Scientist: The target is a bacterial antibiotic biosynthesis monooxygenase: MIVEYIRYSIPEDGRDAFVDAYERAARALAASQHCLTYELSSCDEDPSQYVLRIEWDSSKGHLEGFRRSEHFRAFLPHIQPYVKAIAEMRHYTPTRVAGAGGGHASG

The starting minibinder is: MLSAEELFSRLFDKVMYLVENDYDDDVYSEAEELADEIIEQGASIDDLAEFFKKRMDQKDANAVAFMIYRFMSVDAYSFRKRLE

This is the structural model for those sequences.
């Protein structure tokens, strides 16, 4: 599994449109057999900042399965207006430090 | 028969078009074909990055790396670092 983070900086007057665009683009992520999860979050401390978190089944599934696929061609048109707003893009390999916290236990 | 440098120049123009404009499916397909030819020739990713670095505004580096990652199957983080 590999985790992709893409951080965007979005001007105030474009934020609703940005979230709407990602909702449409996310249909292509949902259709991909290689995408395990996706989540777009806004930053409470700085409302201009958004982080997309995507879990991919593998780097091969991401690079060869999604990025060169018809799902990517369905995804890109919705997001292309915002590629200049990308402030950071990085990929992470989970370590052994992962788990469910006490909040997932009943009580 | 296009040289590596001519291919780099044409790919650069298509990538910058996609960064600056609305999505264009023909431009996207042309960029894919150029990238595939660059890969087939065995051209250096380092040389491609140096060509782009000399011709682009650093404000566009994230967008360019995002697009090159899509076309060249290179790690966007690695390519982004080469543009510095």
């Amino acid at each position: 599994m590999i985790v992709e983070y893409i951080r965007y900086s979005i001007p105030e007057d474009g934020r609703d449109a940005f979230v709407d665009a990602y909702e449409r683009a996310a249909r292509a992520l949902a259709a991909s057999q290689h995408c395990l999860t996706y989540e777009l979050s806004s930053c409470d401390e700085d409302p201009s900042q958004y982080v997309l978190r995507i879990e991919w089944d593998s780097s091969k599934g991401h690079l060869e399965g999604f990025r060169r696929s018809e799902h990517f061609r369905a995804f890109l048109p919705h997001i292309q207006p915002y590629v200049k707003a990308i402030a950071e893009m990085r990929h992470y390999t989970p370590t052994r430090v992962a788990g469910a916290g006490g909040g997932h236990a009943s009580g | 028969m296009l040289s590596a440098e001519e291919l780099f120049s044409r790919l650069f123009d298509k990538v910058m078009y996609l960064v600056e404009n609305d999505y264009d499916d023909d431009v996207y397909s042309e960029a894919e074909e150029l990238a595939d030819e660059i890969i087939e020739q065995g051209a250096s990713i380092d040389d491609l990055a140096e060509f782009f670095k000399k011709r682009m505004d650093q404000k566009d580096a994230n967008a360019v790396a995002f697009m090159i990652y899509r076309f060249m199957s290179v790690d966007a983080y690695s390519f982004r670092k080469r543009l510095e």

Colleague: The structures and binding effects discussed here all come from computational prediction, not from measurement.

Scientist: What does D36E do in the binder's second helix?

Colleague: Predicted affinity is about the same, so the starting design stays. Both aspartate and glutamate form a salt bridge with the target's R68, whose long, flexible side chain can probably accommodate either length.

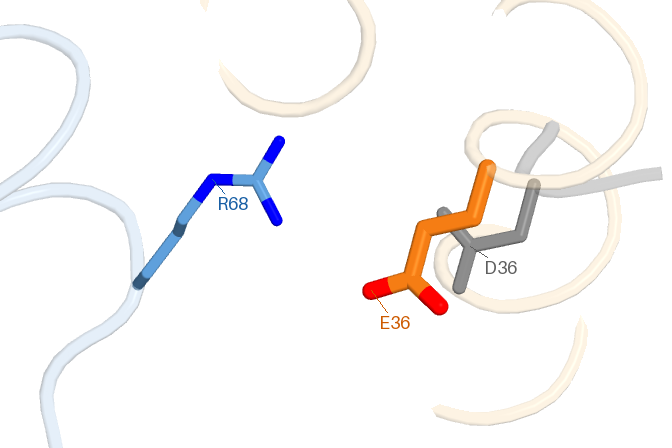
D36E beside target R68, with the old side chain in gray, the new one in orange and target residues in blue. Only one of the repeated predictions is pictured each time, with dashes for its possible hydrogen bonds; only those that persist from model to model count as bonds in the text.

Scientist: And Y23L, in the loop after the first helix?

Colleague: It makes little predicted difference and is not kept. Tyrosine lies against target L76, P77 and Q80, while the smaller leucine reaches only P77. A backbone hydrogen bond to target Q80 also passes from binder D22 to V19.

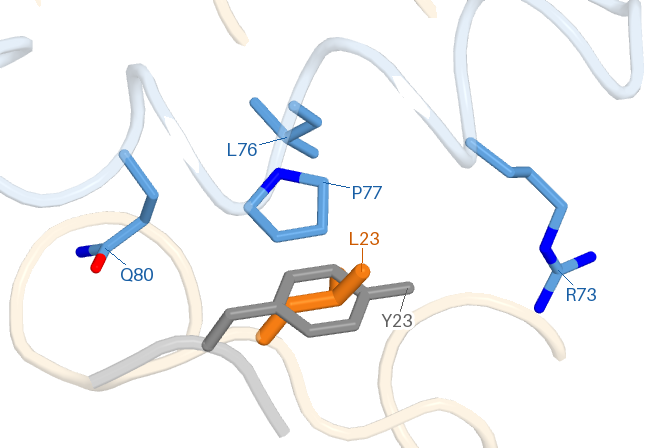
Y23L with target R73, L76, P77 and Q80.

Scientist: What about D25L, early in the second helix?

Colleague: The modelled interface deteriorates. Aspartate holds target R73 through a salt bridge and a backbone hydrogen bond. Leucine makes no lasting contact, and binder S29 loses its own hydrogen bond to R73. The acid may help position that arginine for its neighbors.

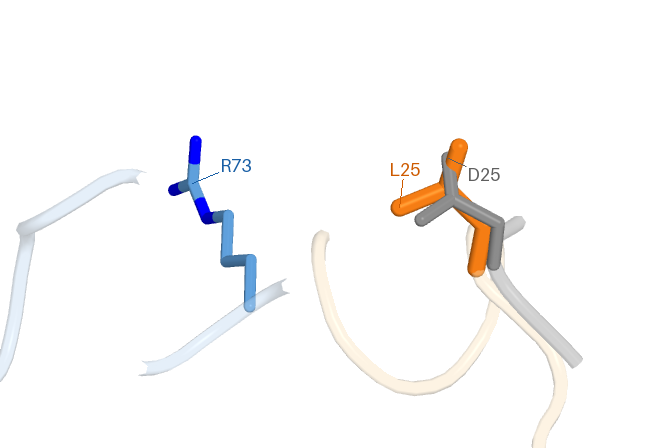
D25L beside target R73.

Scientist: How does E20Q+F71L fare?

Colleague: It is a poorer predicted binder. In the first helix, neutral glutamine gives up the salt bridge to target K84. In the fourth, leucine preserves the backbone hydrogen bond to target R68. The lost charge pair is a plausible cause, but other contacts shift too, and neither substitution is tested alone.

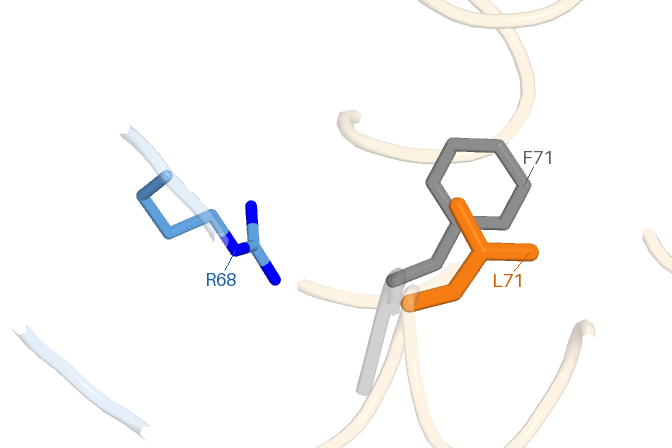
F71L beside target R68.

Scientist: What happens with D25E?

Colleague: Predicted affinity is essentially unchanged, and the starting design remains the best design so far. Glutamate retains the salt bridge to target R73 without the backbone hydrogen bond. Set beside D25L, this suggests that negative charge matters more here than exact geometry.

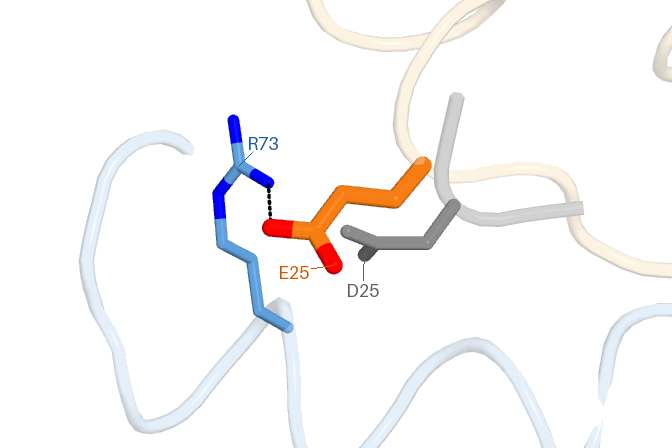
D25E beside target R73.

Scientist: And Y28V, a turn further along that helix?

Colleague: The modelled interface is about as good as before, so tyrosine stays. Its ring rests against target F72, R73 and L76, whereas valine touches only R73. Binder D60 also loses its salt bridge to target K84. The contacts don't explain why these losses cost so little.

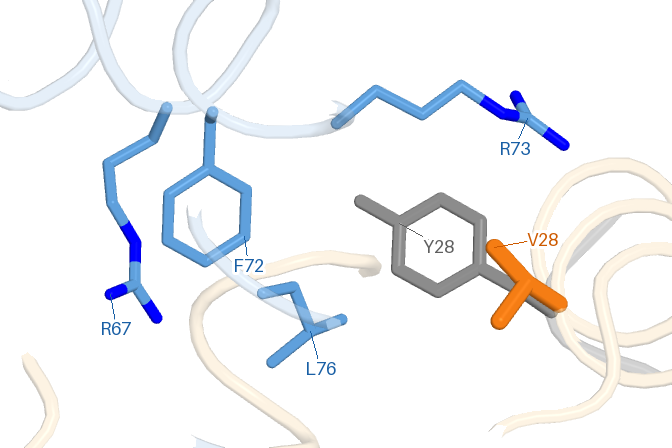
Y28V with target R67, F72, R73 and L76.

Scientist: What does F66W do in the fourth helix?

Colleague: It is predicted to destabilize the complex. Phenylalanine sits in a hydrophobic patch formed by target I6, V83, I86 and M89. Tryptophan gains L76 but loses I6, which suggests that the larger ring sits differently and fits the patch less well.

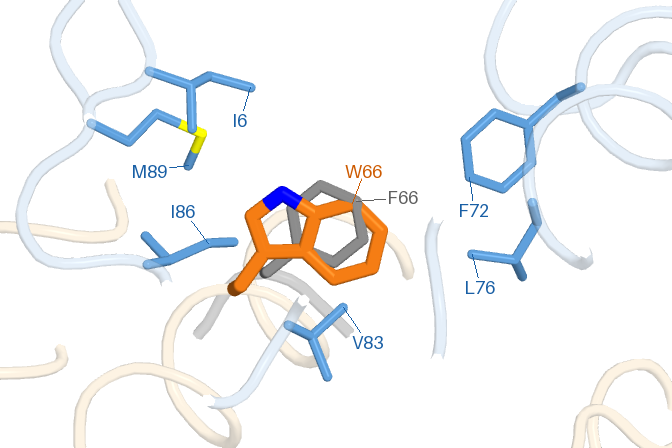
F66W with target I6, F72, L76, V83, I86 and M89.

Scientist: How about A76R, in the fifth helix?

Colleague: Predicted binding holds level, and the variant is set aside. Alanine only grazes target M89, while arginine lies against it and forms a salt bridge with target E4. The cost of desolvating and ordering a long charged side chain may cancel those gains.

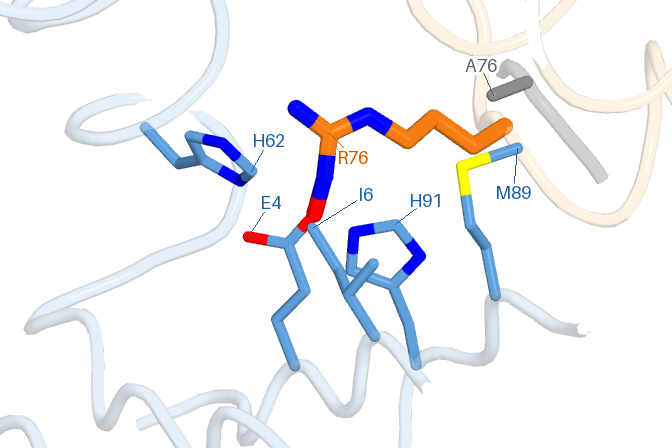
A76R with target E4, I6, H62, M89 and H91.

Scientist: What comes of D22K+Y69E?

Colleague: The modelled interface improves, making this the best design so far. In the fourth helix, Y69 hydrogen-bonds to target H62 and contacts L63 and H91. Glutamate keeps L63 and forms a salt bridge with target R67, though it also lies near the target's negative E4. In the loop, lysine gives up the backbone hydrogen bond to target Q80 and only brushes it.

Elsewhere, binder F66 gains a backbone hydrogen bond to target R67 and contact with F72, and binder M67 meets target V83. Engaging R67 may be the benefit, but the credit belongs to the pair, and both carry forward.

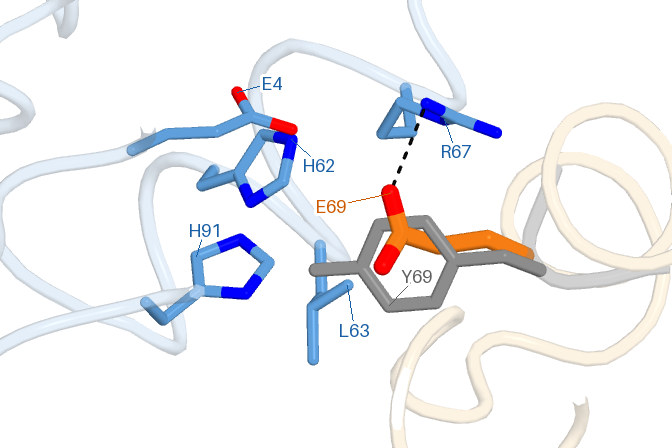
Y69E with target E4, H62, L63, R67 and H91.

Scientist: On that design, what does N62I+S73Y do?

Colleague: Predicted affinity is lower. Binder N62, in the fourth helix, hydrogen-bonds to the backbone of target I86 and A87, and binder S73, in the following loop, hydrogen-bonds to target R68. The replacements still touch those partners but make none of the bonds. Packing seems a poor exchange for polar pairing, though either site could be responsible.

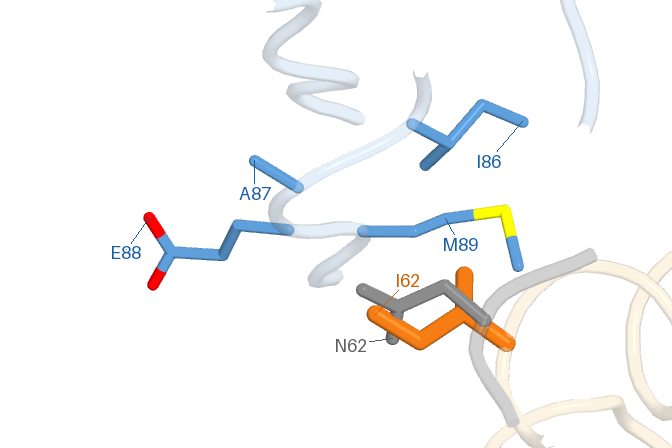
N62I with target I86, A87, E88 and M89.

Scientist: And A63E, also in the fourth helix?

Colleague: The modelled interface deteriorates sharply. Both side chains lie against target V83 and K84, but with glutamate, binder V19 loses target K84, and binder N62 loses its packing against target I86 and its hydrogen bond to A87. The site probably has little room for a larger, charged group, even with a lysine nearby.

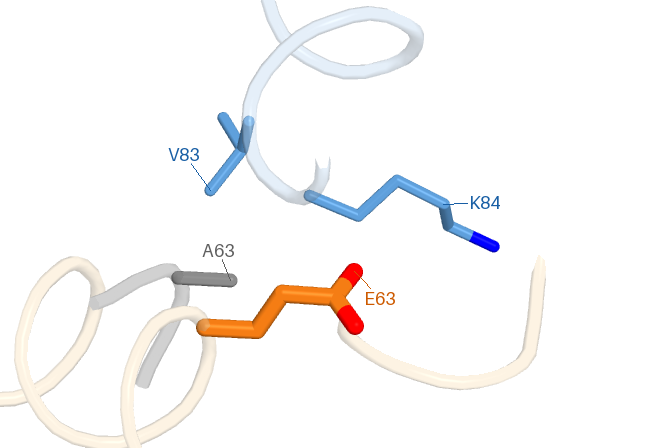
A63E beside target V83 and K84.

Scientist: What about D25G+M67R?

Colleague: It is a far poorer predicted binder. Binder D25 pairs with target R73, and binder M67, in the fourth helix, covers target L76 and V83. The variant cannot be placed reliably on the target, so its contacts are unknown. Glycine removes the acid and may loosen the helix, while arginine brings charge to a hydrophobic surface. Either could contribute.

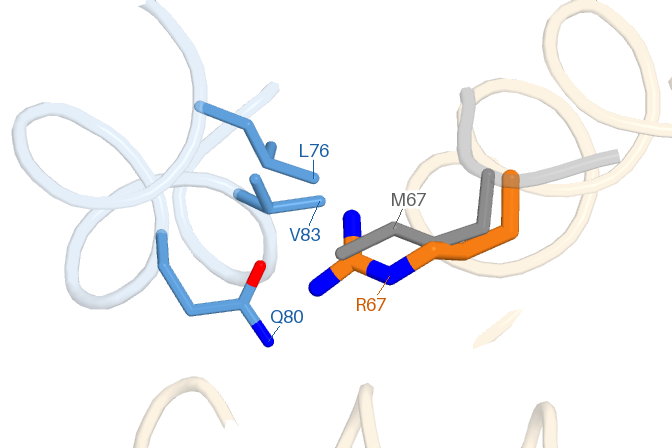
M67R with target L76, Q80 and V83.

Scientist: How does D36L compare with the best design so far?

Colleague: They are about level in predicted affinity, so aspartate stays. Leucine loses the salt bridge to target R68 and finds no steady partner. Together with D36E, this suggests that the bridge contributes little.

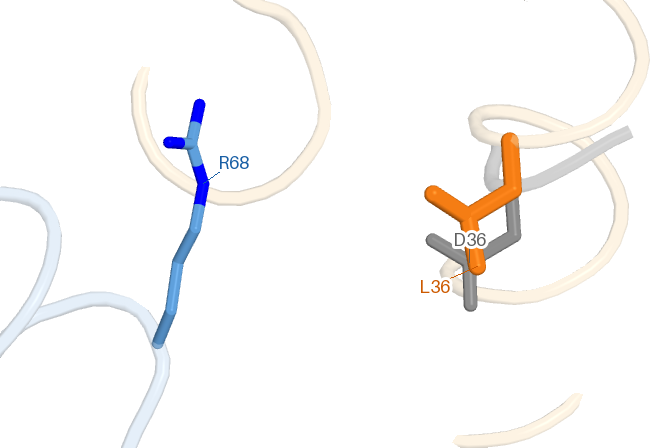
D36L beside target R68.

Scientist: And N21E, at the end of the first helix?

Colleague: It is predicted to stabilize the complex and joins D22K+Y69E in the best design so far. Asparagine makes a backbone hydrogen bond to target Q80, which glutamate hardly touches, so the local contacts don't explain the gain. Binder Y23 picks up a hydrogen bond to target R73, hinting at an indirect effect on the adjoining loop.

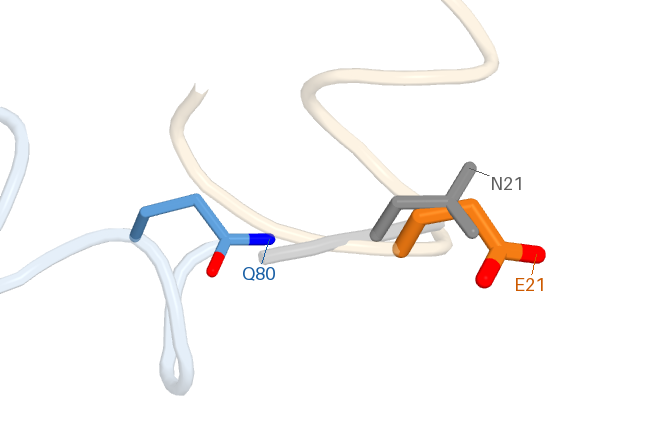
N21E beside target Q80.

Scientist: What happens with K22Y+F66I?

Colleague: Predicted affinity is much lower. Binder position 22 only skims target Q80 with either residue. At 66, isoleucine keeps target I86 and M89 but loses F72, V83 and R67, including the backbone hydrogen bond. A shorter, branched side chain probably cannot span the patch, although a contribution from K22Y cannot be excluded.

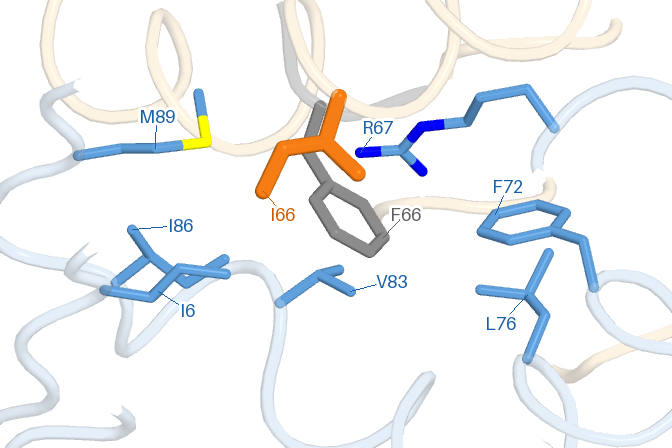
F66I with target I6, R67, F72, L76, V83, I86 and M89.

Scientist: What does R70V do, late in the fourth helix?

Colleague: Predicted stability barely moves, and the variant is not kept. Arginine hydrogen-bonds to the backbone of target R67 and lies against R67, R68 and F72. Valine retains only F72, and binder Y23 loses its bond to target R73. Removing a positive charge from beside target R68 may offset these losses.

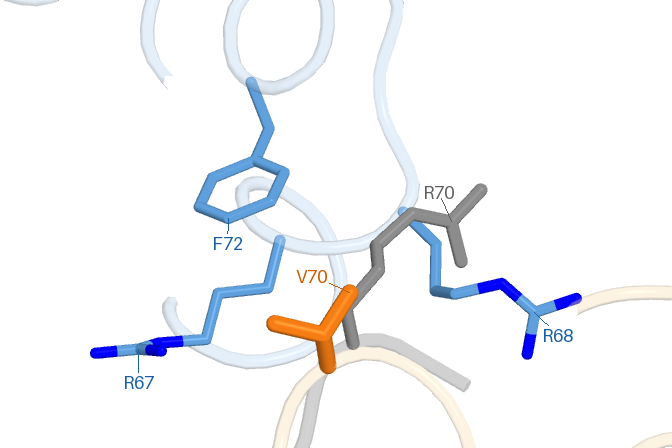
R70V with target R67, R68 and F72.

Scientist: And S29D+M72F?

Colleague: It is a comparable predicted binder, so neither substitution carries forward. In the second helix, aspartate replaces serine's hydrogen bond to target R73 with a salt bridge, but binder E32 loses its bridge to the same arginine, apparently an even trade. At the end of the fourth helix, methionine scarcely reaches target R68, and phenylalanine has no persistent contact.

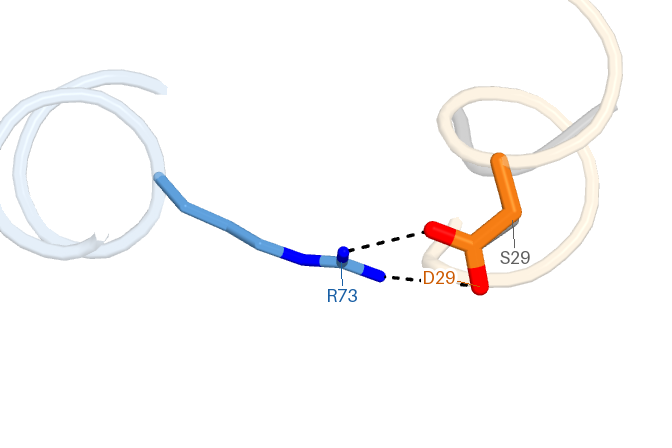
S29D beside target R73.

Scientist: How does Y28Q fare?

Colleague: The modelled interface deteriorates. Glutamine only grazes target F72, R73 and L76, where tyrosine sits against them. Hydrogen bonds also disappear from binder V19 to target Q80 and from binder Y23 and D25 to target R73. Since valine is tolerated, albeit in the starting design, hydrophobic character may matter more here than the ring itself.

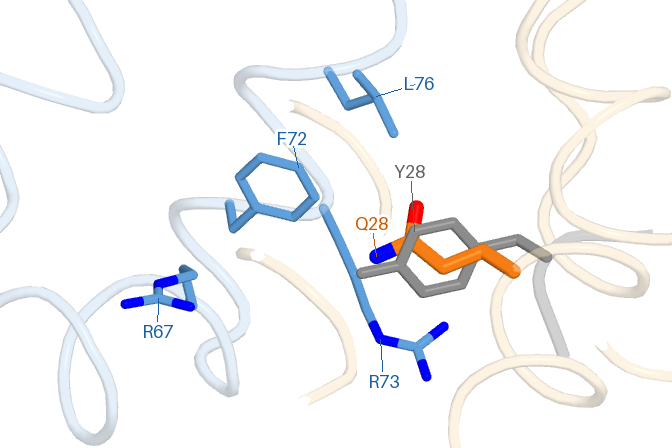
Y28Q with target R67, F72, R73 and L76.

Scientist: What about E32R+R70G?

Colleague: Predicted affinity is higher, and both substitutions are kept. In the second helix, position 32 gives up its salt bridge to target R73, and the new arginine lies against target R68 despite their like charges. At 70, glycine drops arginine's contacts with target R67 and F72, removes its charge from beside R68, and makes a backbone hydrogen bond to R68.

Binder E69 also gains a hydrogen bond to target H62, and binder D75 meets target L63, while binder Y23 loses its bond to target R73. Less bulk at 70 may let this region settle closer, but the effects of the two substitutions cannot be separated.

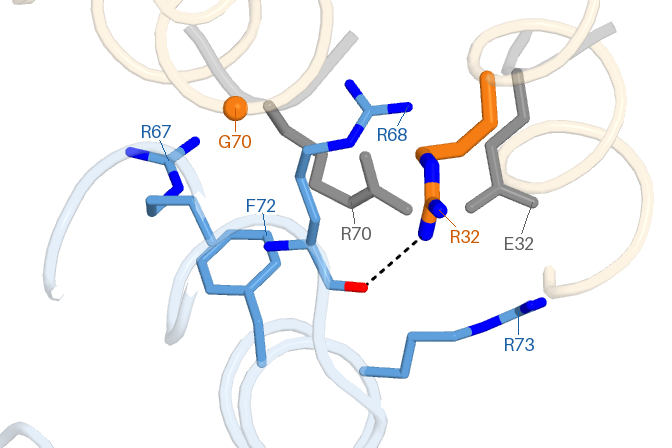
E32R+R70G with target R67, R68, F72 and R73.

Scientist: Which design is best overall?

Colleague: The one carrying N21E+D22K+E32R+Y69E+R70G, a far better predicted binder than the start. Its modelled interface is a confident prediction, and its sequence is: MLSAEELFSRLFDKVMYLVEEKYDDDVYSEARELADEIIEQGASIDDLAEFFKKRMDQKDANAVAFMIEGFMSVDAYSFRKRLE

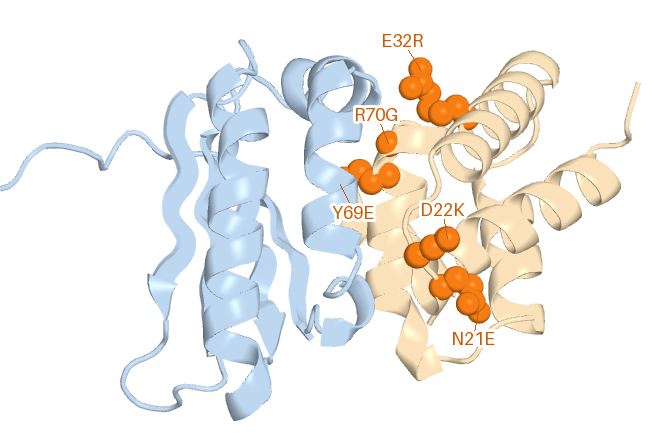
The whole final complex, with the target in pale blue, the binder in pale orange and side chains that differ from the start as orange spheres.

Scientist: So what does this target want from a binder?

Colleague: The predictions favor a closely fitted hydrophobic center on the binder's fourth helix, facing target F72, L76, V83, I86 and M89. That means phenylalanine at 66, a small residue such as alanine at 63, and probably a nonpolar one such as methionine at 67. On the second helix, position 28 does better with tyrosine or valine than with glutamine.

Around that center, they favor polar partners for the target's basic residues and exposed backbone. The clearest case is an acid, of either length, at binder position 25 for target R73. Paired substitutions give more tentative support to an acid at 20 near target K84, asparagine at 62 for the backbone of target I86 and A87, and glutamate at 69 for target R67, which arrives together with lysine at 22. Glutamate at 21 is also favored, as is arginine at 32 combined with glycine at 70 near target R68.

The predictions argue against tryptophan at 66, glutamate at 63 and leucine at 25. Isoleucine at 66 and arginine at 67 are suspect too, though each appears only in a pair. A salt bridge alone is no guarantee of higher predicted affinity: adding one at binder position 76 or removing one at 36 changes little.